# Editing a minibinder against ribonuclease VapC

The target is ribonuclease VapC from the Patescibacteria group: MNGEGKRNAEVMIVDTDVLVQILRGRNETKSFLQSLNEDIKVSRLTVLEIIKGVRSKTELHKVKKQLNSLAGEVVEIDEEISFLASEIFERFYHSYGIGIIDSFIAATALLTDERLVTLNRKHFQFINGLTLVVPKS

The starting binder is a 69-residue minibinder: MSKREWIKKNIKGLKAEIALFKSKLADSKAAYKASGSGNERRYLRNRIKLIKIVIARFKAIVARLKAQL

Modelled complex:
């Protein structure tokens, strides 16, 4: 029976930059995610960042369809995520330069107990309790 | 790093975060008792609520991670 010793570690929050690479057709990044995990979640803020980069409503429809097939869940920002993101930003902005969106993504991953897939380990590596996965190419 | 090693590292990190938020909770409760400002007391009451929720969520995560060891 499988198992899987990977049940709890297979649900991942994927950072904006990783999704952008996949949407731009980088097959290596997509294959990397497929090799690790079947369940991908993204923050609502990641979805909004992607929408901001789309130039027309026709492109928006295509990108939303791609996102729906790629990510099984969008994690909404609730009171707890908002509060924890604020605490992370206040604690680390002046010492490590963490951005507002990255603070929310980190809070999301912490409160959902999920690994965070990112291209930018240095943006998050100072946050205790957060497990990072960095795609290799 | 093995799955067991990263679980232990995450537990340690989350326990440190729980301790930090418990200290923030104590500070916020003390400030609430000392405050004479209605706006400040309203802010602190909401802050105390949210700190308690975060601590509870981190404790639940620690318990789940420990069960995997």

Two binder helices lie across the site. Helix 1 faces the target's Glu87, Arg91 and the stretch from Asn128 to Thr131. Helix 2 runs past the target's Glu79, Glu80, Leu111 and Asp113, and both helices reach Phe83 and Leu84. Residues numbered above 69 belong to the target, and lower numbers are the binder's unless stated otherwise.

Every structure and outcome here is computed, and none is measured. Each mutant is built on and compared with the parent sequence, the best design up to that point.

## Leu50 to Ser and Ile61 to Leu

On helix 2, Leu50 rests against Glu79 and Phe83, and Ile61 against Asp113. When Leu50 to Ser and Ile61 to Leu are introduced, the predicted complex is weaker, so the parent sequence stays.

Leu61 still meets Asp113, but Ser50 reaches only Phe83, and the neighboring Lys49 loses its salt bridge to Glu79. A polar hydroxyl may be a poor partner for the aromatic ring, though either edit could be responsible.

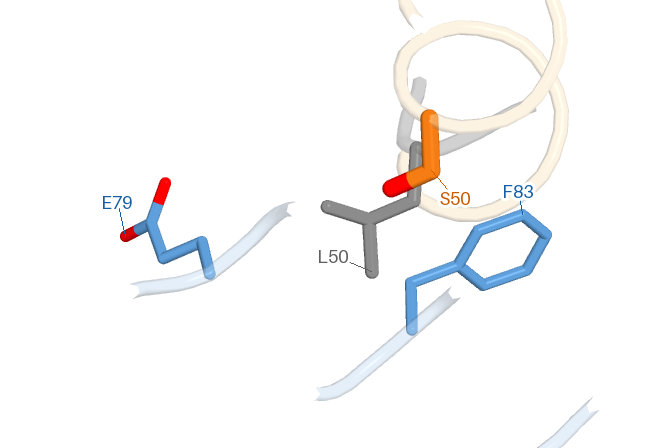
Leu50 to Ser near the target's Glu79 and Phe83, with the old side chain gray, the new one orange and target residues blue. Throughout, dashed lines are the polar contacts of just the one model drawn; the text goes by what most predictions agree on, which may be fewer bonds.

## Lys3 to Leu and Leu14 to Asn

On helix 1, Lys3 only grazes the target's Lys6, while Leu14 lies against Gly129. Consider Lys3 to Leu with Leu14 to Asn. Relative to the parent sequence, predicted affinity is lowered, and both are dropped.

Leu3 makes no lasting contact, and Asn14 hardly reaches Gly129. Glycine leaves backbone exposed for a nonpolar side chain to cover, so losing leucine is the likelier cause.

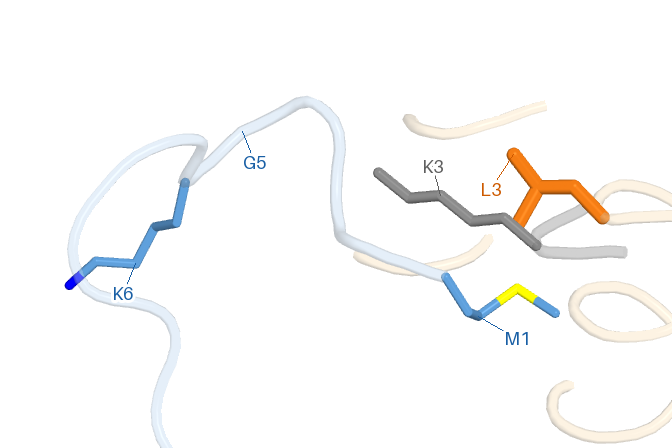
Lys3 to Leu near the target's Met1, Gly5 and Lys6.

## Leu50 to Lys and Arg57 to Trp

Leu50 touches Glu79 and Phe83. Arg57 forms a salt bridge with Glu80, leans on Leu111 and hydrogen-bonds to its backbone. Together, Leu50 to Lys and Arg57 to Trp greatly weaken predicted binding and are discarded.

Trp57 keeps both Leu111 contacts but cannot form the salt bridge. Lys50 touches only Phe83, while the Lys49 bridge to Glu79 and the Phe21 contact with Phe83 disappear. These scattered losses cannot be assigned to one edit.

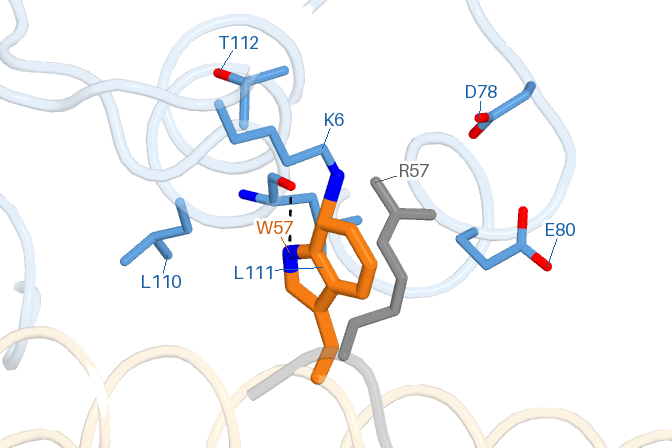
Arg57 to Trp among target residues including Glu80, Leu110 and Leu111.

## Lys3 to Glu and Asn10 to Gln

Lys3 sits at the fringe, and Asn10, further along helix 1, hydrogen-bonds to Thr131. Two changes are made: Lys3 to Glu and Asn10 to Gln. The predicted outcome is essentially no change, and the parent sequence remains.

The longer amide of Gln10 preserves the hydrogen bond, and Glu3 has no stable partner, which may explain the tolerance. The binder's Phe58 leaves Leu84 without evident cost.

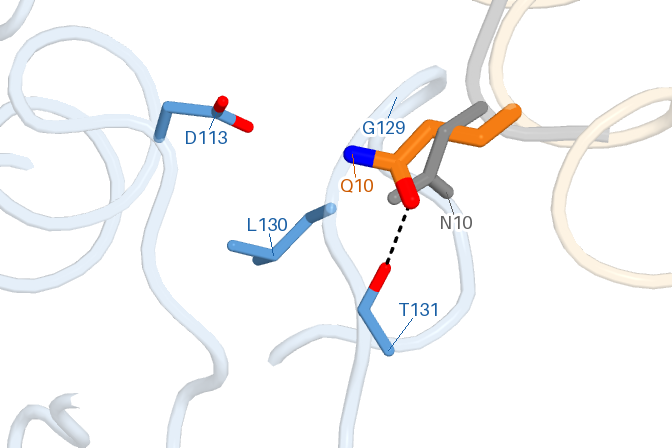
Asn10 to Gln near the target's Asp113, Gly129, Leu130 and Thr131.

## Asn10 to Gln and Ile53 to Val

Asn10 bonds to Thr131, and Ile53 on helix 2 sits against Glu80. If you make Asn10 to Gln and Ile53 to Val, predicted binding goes up. This mutant becomes the parent sequence.

Gln10 now only brushes Asn128, Gly129 and Leu130. Val53 retains Glu80, Val54 gains contact with Leu84, and Arg64 settles against Asp113. The smaller valine may let helix 2 seat more closely. Gln10 brought no gain in the previous pairing, which points toward Val53 without isolating it.

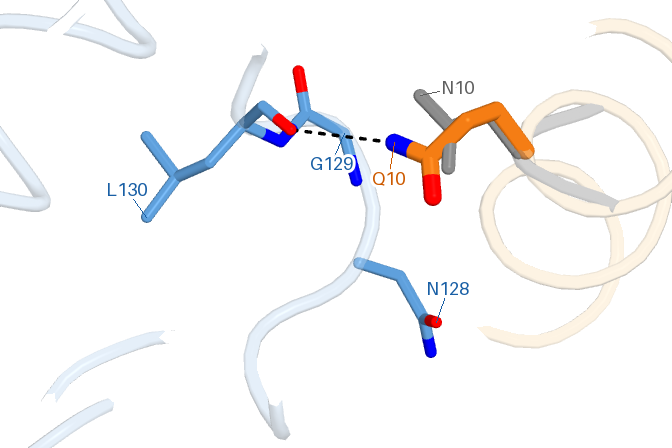
Asn10 to Gln near the target's Asn128, Gly129 and Leu130, with the old binder laid onto the new pose.

## Gly13 to Leu and Arg57 to Met

Gly13 on helix 1 skims Asn128, and Arg57 holds Leu111 through packing and a backbone hydrogen bond. Provided Gly13 to Leu and Arg57 to Met are present, the binder's predicted hold loosens sharply. Neither is kept.

The mutant cannot be placed reliably on the target, so its contacts are unknown. Methionine cannot donate arginine's hydrogen bond, and leucine might crowd the loop, but both explanations are conjecture.

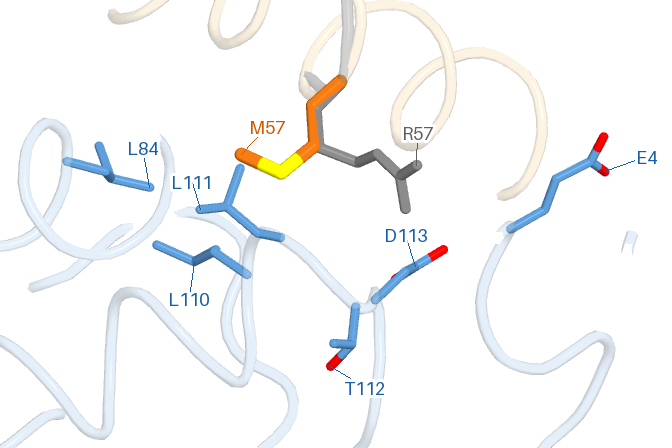
Arg57 to Met near the target's Leu110, Leu111 and Asp113, with the mutant laid onto the earlier design's pose.

## Leu50 to Gln

In the current parent sequence, Leu50 touches Glu79, Glu80 and Phe83. When Leu50 to Gln is introduced alone, the modelled complex is weaker, and leucine stays.

Gln50 reaches the same residues, so the difference probably lies in chemistry. Burying an amide beside Phe83 means shedding water, a cost that a hydrocarbon side chain largely avoids.

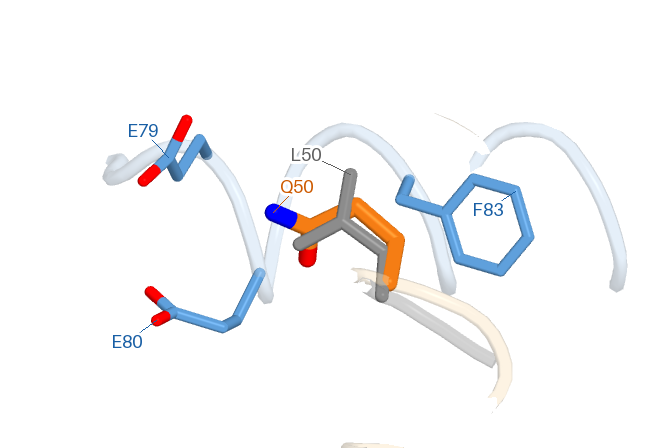
Leu50 to Gln beside the target's Glu79, Glu80 and Phe83.

## Leu20 to Ala and Arg47 to Phe

Leu20 on helix 1 leans on Arg91. Arg47 on helix 2 lies against Phe83 and forms a salt bridge with Glu87. Consider Leu20 to Ala with Arg47 to Phe. Predicted affinity is neither clearly raised nor lowered, so the parent sequence stands.

Ala20 loses touch with the target, and Phe47 keeps only Phe83. Elsewhere, Leu14 gains Asn128 and the binder's Trp6 leaves Thr131. The Leu20 contact and Arg47 bridge seem dispensable here, although aromatic packing could be compensating.

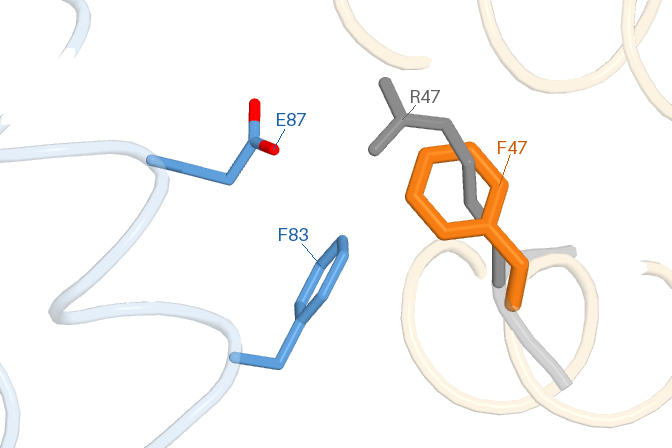
Arg47 to Phe beside the target's Phe83 and Glu87.

## Leu14 to Thr and Phe21 to Met

Leu14 covers Gly129, and Phe21 on helix 1 rests against Glu87. Leu14 to Thr combined with Phe21 to Met severely weakens computed binding, and the pair is set aside.

Met21 still meets Glu87, but Thr14 makes only glancing contact with Asn128 and Gly129, and Phe58 leaves Leu84. Poorer coverage of the loop may contribute, as may exchanging a rigid ring for a flexible chain.

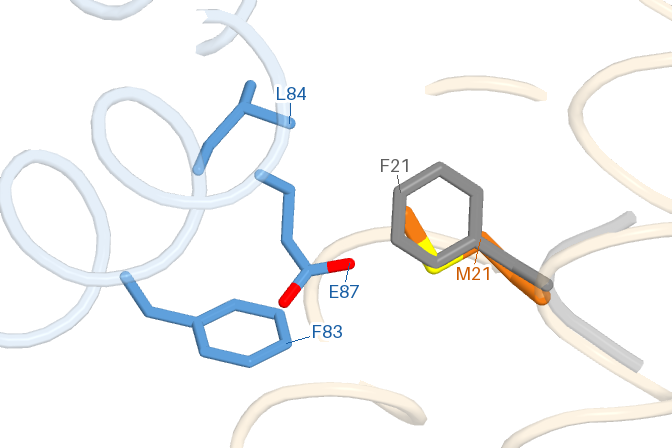
Phe21 to Met near the target's Phe83, Leu84 and Glu87.

## Leu20 to Asn and Leu50 to Ala

Leu20 contacts Arg91, while Leu50 spans Glu79, Glu80 and Phe83. The binder receives Leu20 to Asn and Leu50 to Ala. The predicted outcome is little change, and the parent sequence is retained.

Asn20 merely grazes Glu87 and Arg91, while Ala50 keeps Glu80 and Phe83. Arg47 and Lys49 lose their salt bridges and Trp6 leaves Thr131, but new contacts form between Leu14 and Asn128, Lys24 and Glu87, and Asn46 and Glu79. These may offset the losses. Nonpolar character may also matter more than bulk at position 50.

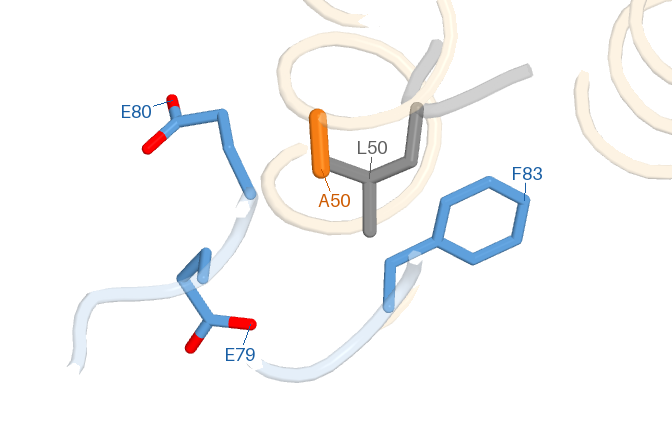
Leu50 to Ala beside the target's Glu79, Glu80 and Phe83.

## Lys49 to Arg and Val62 to Ile

On helix 2, Lys49 forms a salt bridge with Glu79, and Val62 has no regular target contact. If you make Lys49 to Arg and Val62 to Ile, predicted binding goes up, and both enter the parent sequence.

Arg49 keeps the bridge, and Ile62 stays off the target. Leu14 gains Asn128 as Phe58 leaves Leu84. Arginine can engage a carboxylate through paired hydrogen bonds, and isoleucine might improve the binder's own packing, but the contacts do not settle which helps.

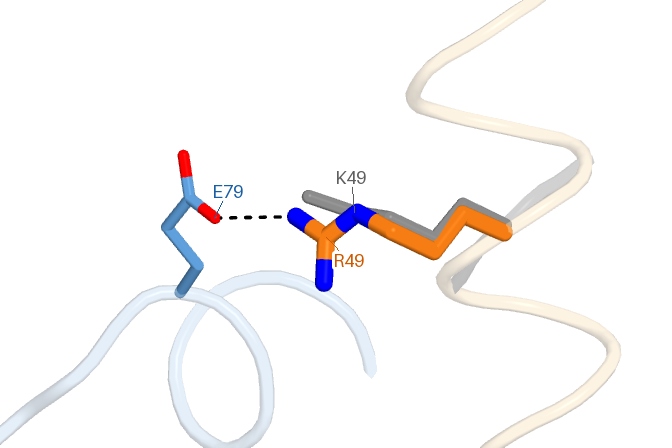
Lys49 to Arg beside the target's Glu79.

## Arg47 to Asn and Leu50 to Lys

Both old residues lie against Phe83, with Arg47 also bridging to Glu87 and Leu50 touching Glu79 and Glu80. With Arg47 to Asn and Leu50 to Lys in place, the hold is expected to loosen greatly, so neither is adopted.

Asn47 scarcely reaches Phe83 and has no bridge. Lys50 meets Glu79 and Phe83 but forms no salt bridge despite the acidic surroundings, and Arg64 packs less against Asp113. Together, the edits probably deprive Phe83 of suitable nonpolar cover.

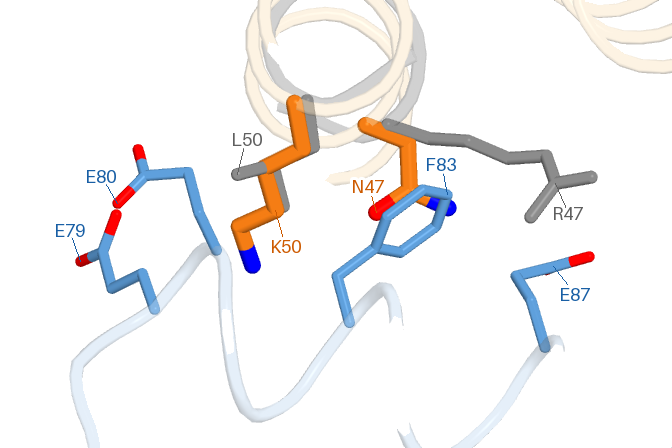
Leu50 to Lys and Arg47 to Asn near the target's Glu79, Glu80, Phe83 and Glu87.

## Tyr32 to Phe

Tyr32 on helix 1 makes no sustained contact with the target. When Tyr32 to Phe is introduced, the predicted complex is about as tight as before, and tyrosine stays.

Phe32 is also off the interface, so removing the hydroxyl presumably changes nothing that the target encounters.

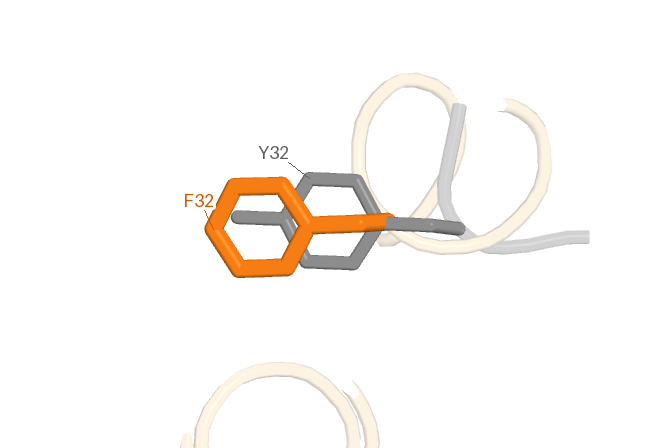
Tyr32 to Phe, with no target residue close enough to be drawn.

## Leu14 to Gln and Arg47 to Asn

Leu14 now covers Asn128 and Gly129, while Arg47 engages Phe83 and Glu87. Consider Leu14 to Gln with Arg47 to Asn. Predicted affinity is lowered by a wide margin, and the parent sequence is unchanged.

The binder shifts, leaving Gln14 in faint contact with Leu110, Asp113 and Gly129, and Asn47 with Phe83. New contacts, including a Gln10 hydrogen bond to Thr131, accompany the loss of Phe21 from Phe83, Leu50 from Glu80 and Val54 from Leu84. Weakening a support on each helix may be what lets the binder slide.

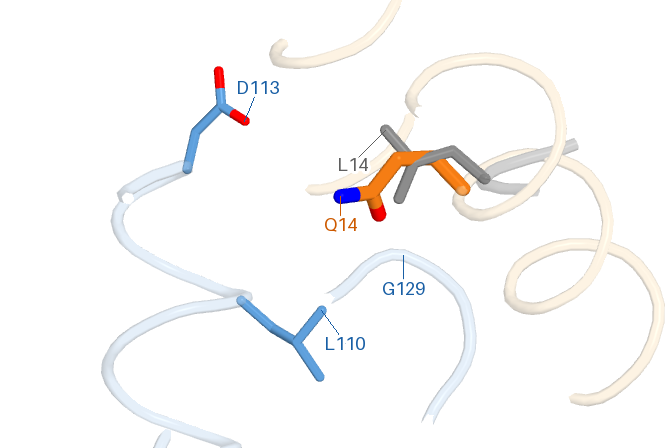
Leu14 to Gln near the target's Leu110, Asp113 and Gly129, with the old binder laid onto the new pose.

## Glu17 to Asp

Glu17 on helix 1 forms a salt bridge with Arg91. Glu17 to Asp improves predicted binding and joins the parent sequence.

Asp17 keeps the bridge and adds a hydrogen bond to Asn128. With no other edit present, the gain belongs to aspartate. Its shorter side chain apparently places the carboxylate where it can serve both partners.

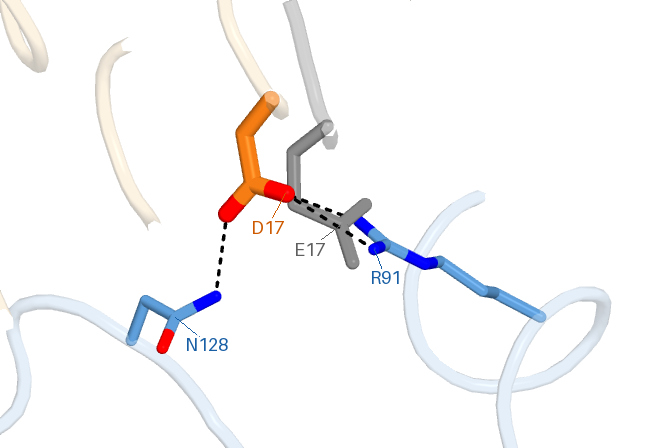
Glu17 to Asp beside the target's Arg91 and Asn128.

## Arg49 to Leu and Leu50 to Phe

Arg49 pairs with Glu79, and Leu50 touches Glu79, Glu80 and Phe83. Two changes are made: Arg49 to Leu and Leu50 to Phe. The computed outcome for binding is a decline, and both are dropped.

Leu49 has no steady partner. Phe50 keeps leucine's contacts, and Arg47 gains packing against Phe83. The missing salt bridge is a plausible cause, but an earlier mutant lost it without net cost, so the bulkier ring may share responsibility.

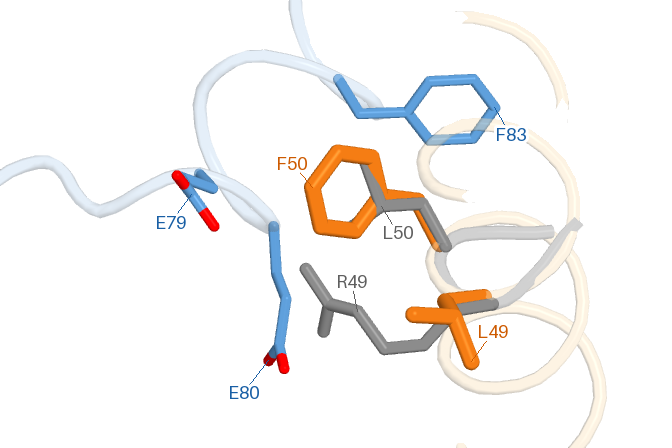
Leu50 to Phe and Arg49 to Leu near the target's Glu79, Glu80 and Phe83.

## Lys3 to Arg and Gly13 to Arg

Lys3 has no persistent target contact, and Gly13 lies just within reach of Asn128. If you make Lys3 to Arg and Gly13 to Arg, predicted binding goes down, so the parent sequence stays.

Arg3 remains unengaged, while Arg13 presses against Asn128. That added contact does not explain the decline. Crowding is possible, since the mutant with leucine at 13 also fared poorly, though neither edit was tested alone.

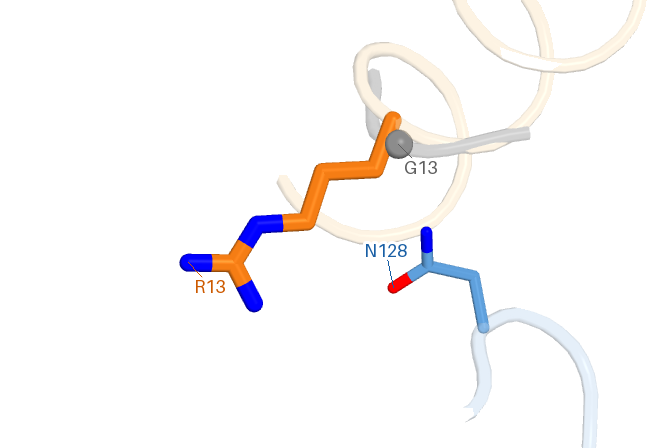
Gly13 to Arg beside the target's Asn128.

## The resulting design

The best design overall is: MSKREWIKKQIKGLKADIALFKSKLADSKAAYKASGSGNERRYLRNRIRLIKVVIARFKAIIARLKAQL

It carries Asn10 to Gln, Glu17 to Asp, Lys49 to Arg, Ile53 to Val and Val62 to Ile. It is predicted to bind far better than the starting binder, with a confidently modelled interface.

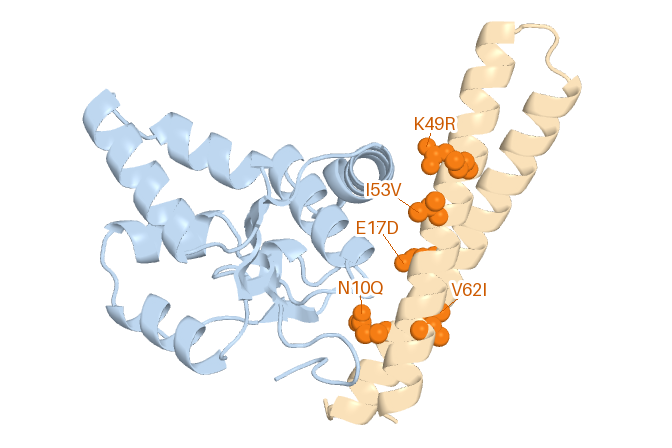
The whole final complex, with the target pale blue, the binder pale orange and side chains that differ from the start as orange spheres.

## What this target wants from a binder

The predictions favor a nonpolar center, with Phe21, Leu50, Ile51 and Val54 around the target's Phe83, Val54 also reaching Leu84, and Val53 against Glu80. At the target's loop, they favor Leu14 covering Asn128 and Gly129, with Asp17 linking Asn128 and Arg91. Gln10 adds a hydrogen bond to the Gly129 backbone in the final model.

Around that center, the favored design matches target acids with basic side chains: Arg49 with Glu79, Lys24 and Arg47 with Glu87, and Arg64 with Asp113. Arg57 holds the Leu111 backbone, and both mutants replacing it fare much worse in prediction, though each carries another edit.

The predictions argue against polar residues at 14 and 50, asparagine at 47 and bulk at 13. Of these, only glutamine at 50 is tested alone. Positions 20 and 32 appear more forgiving.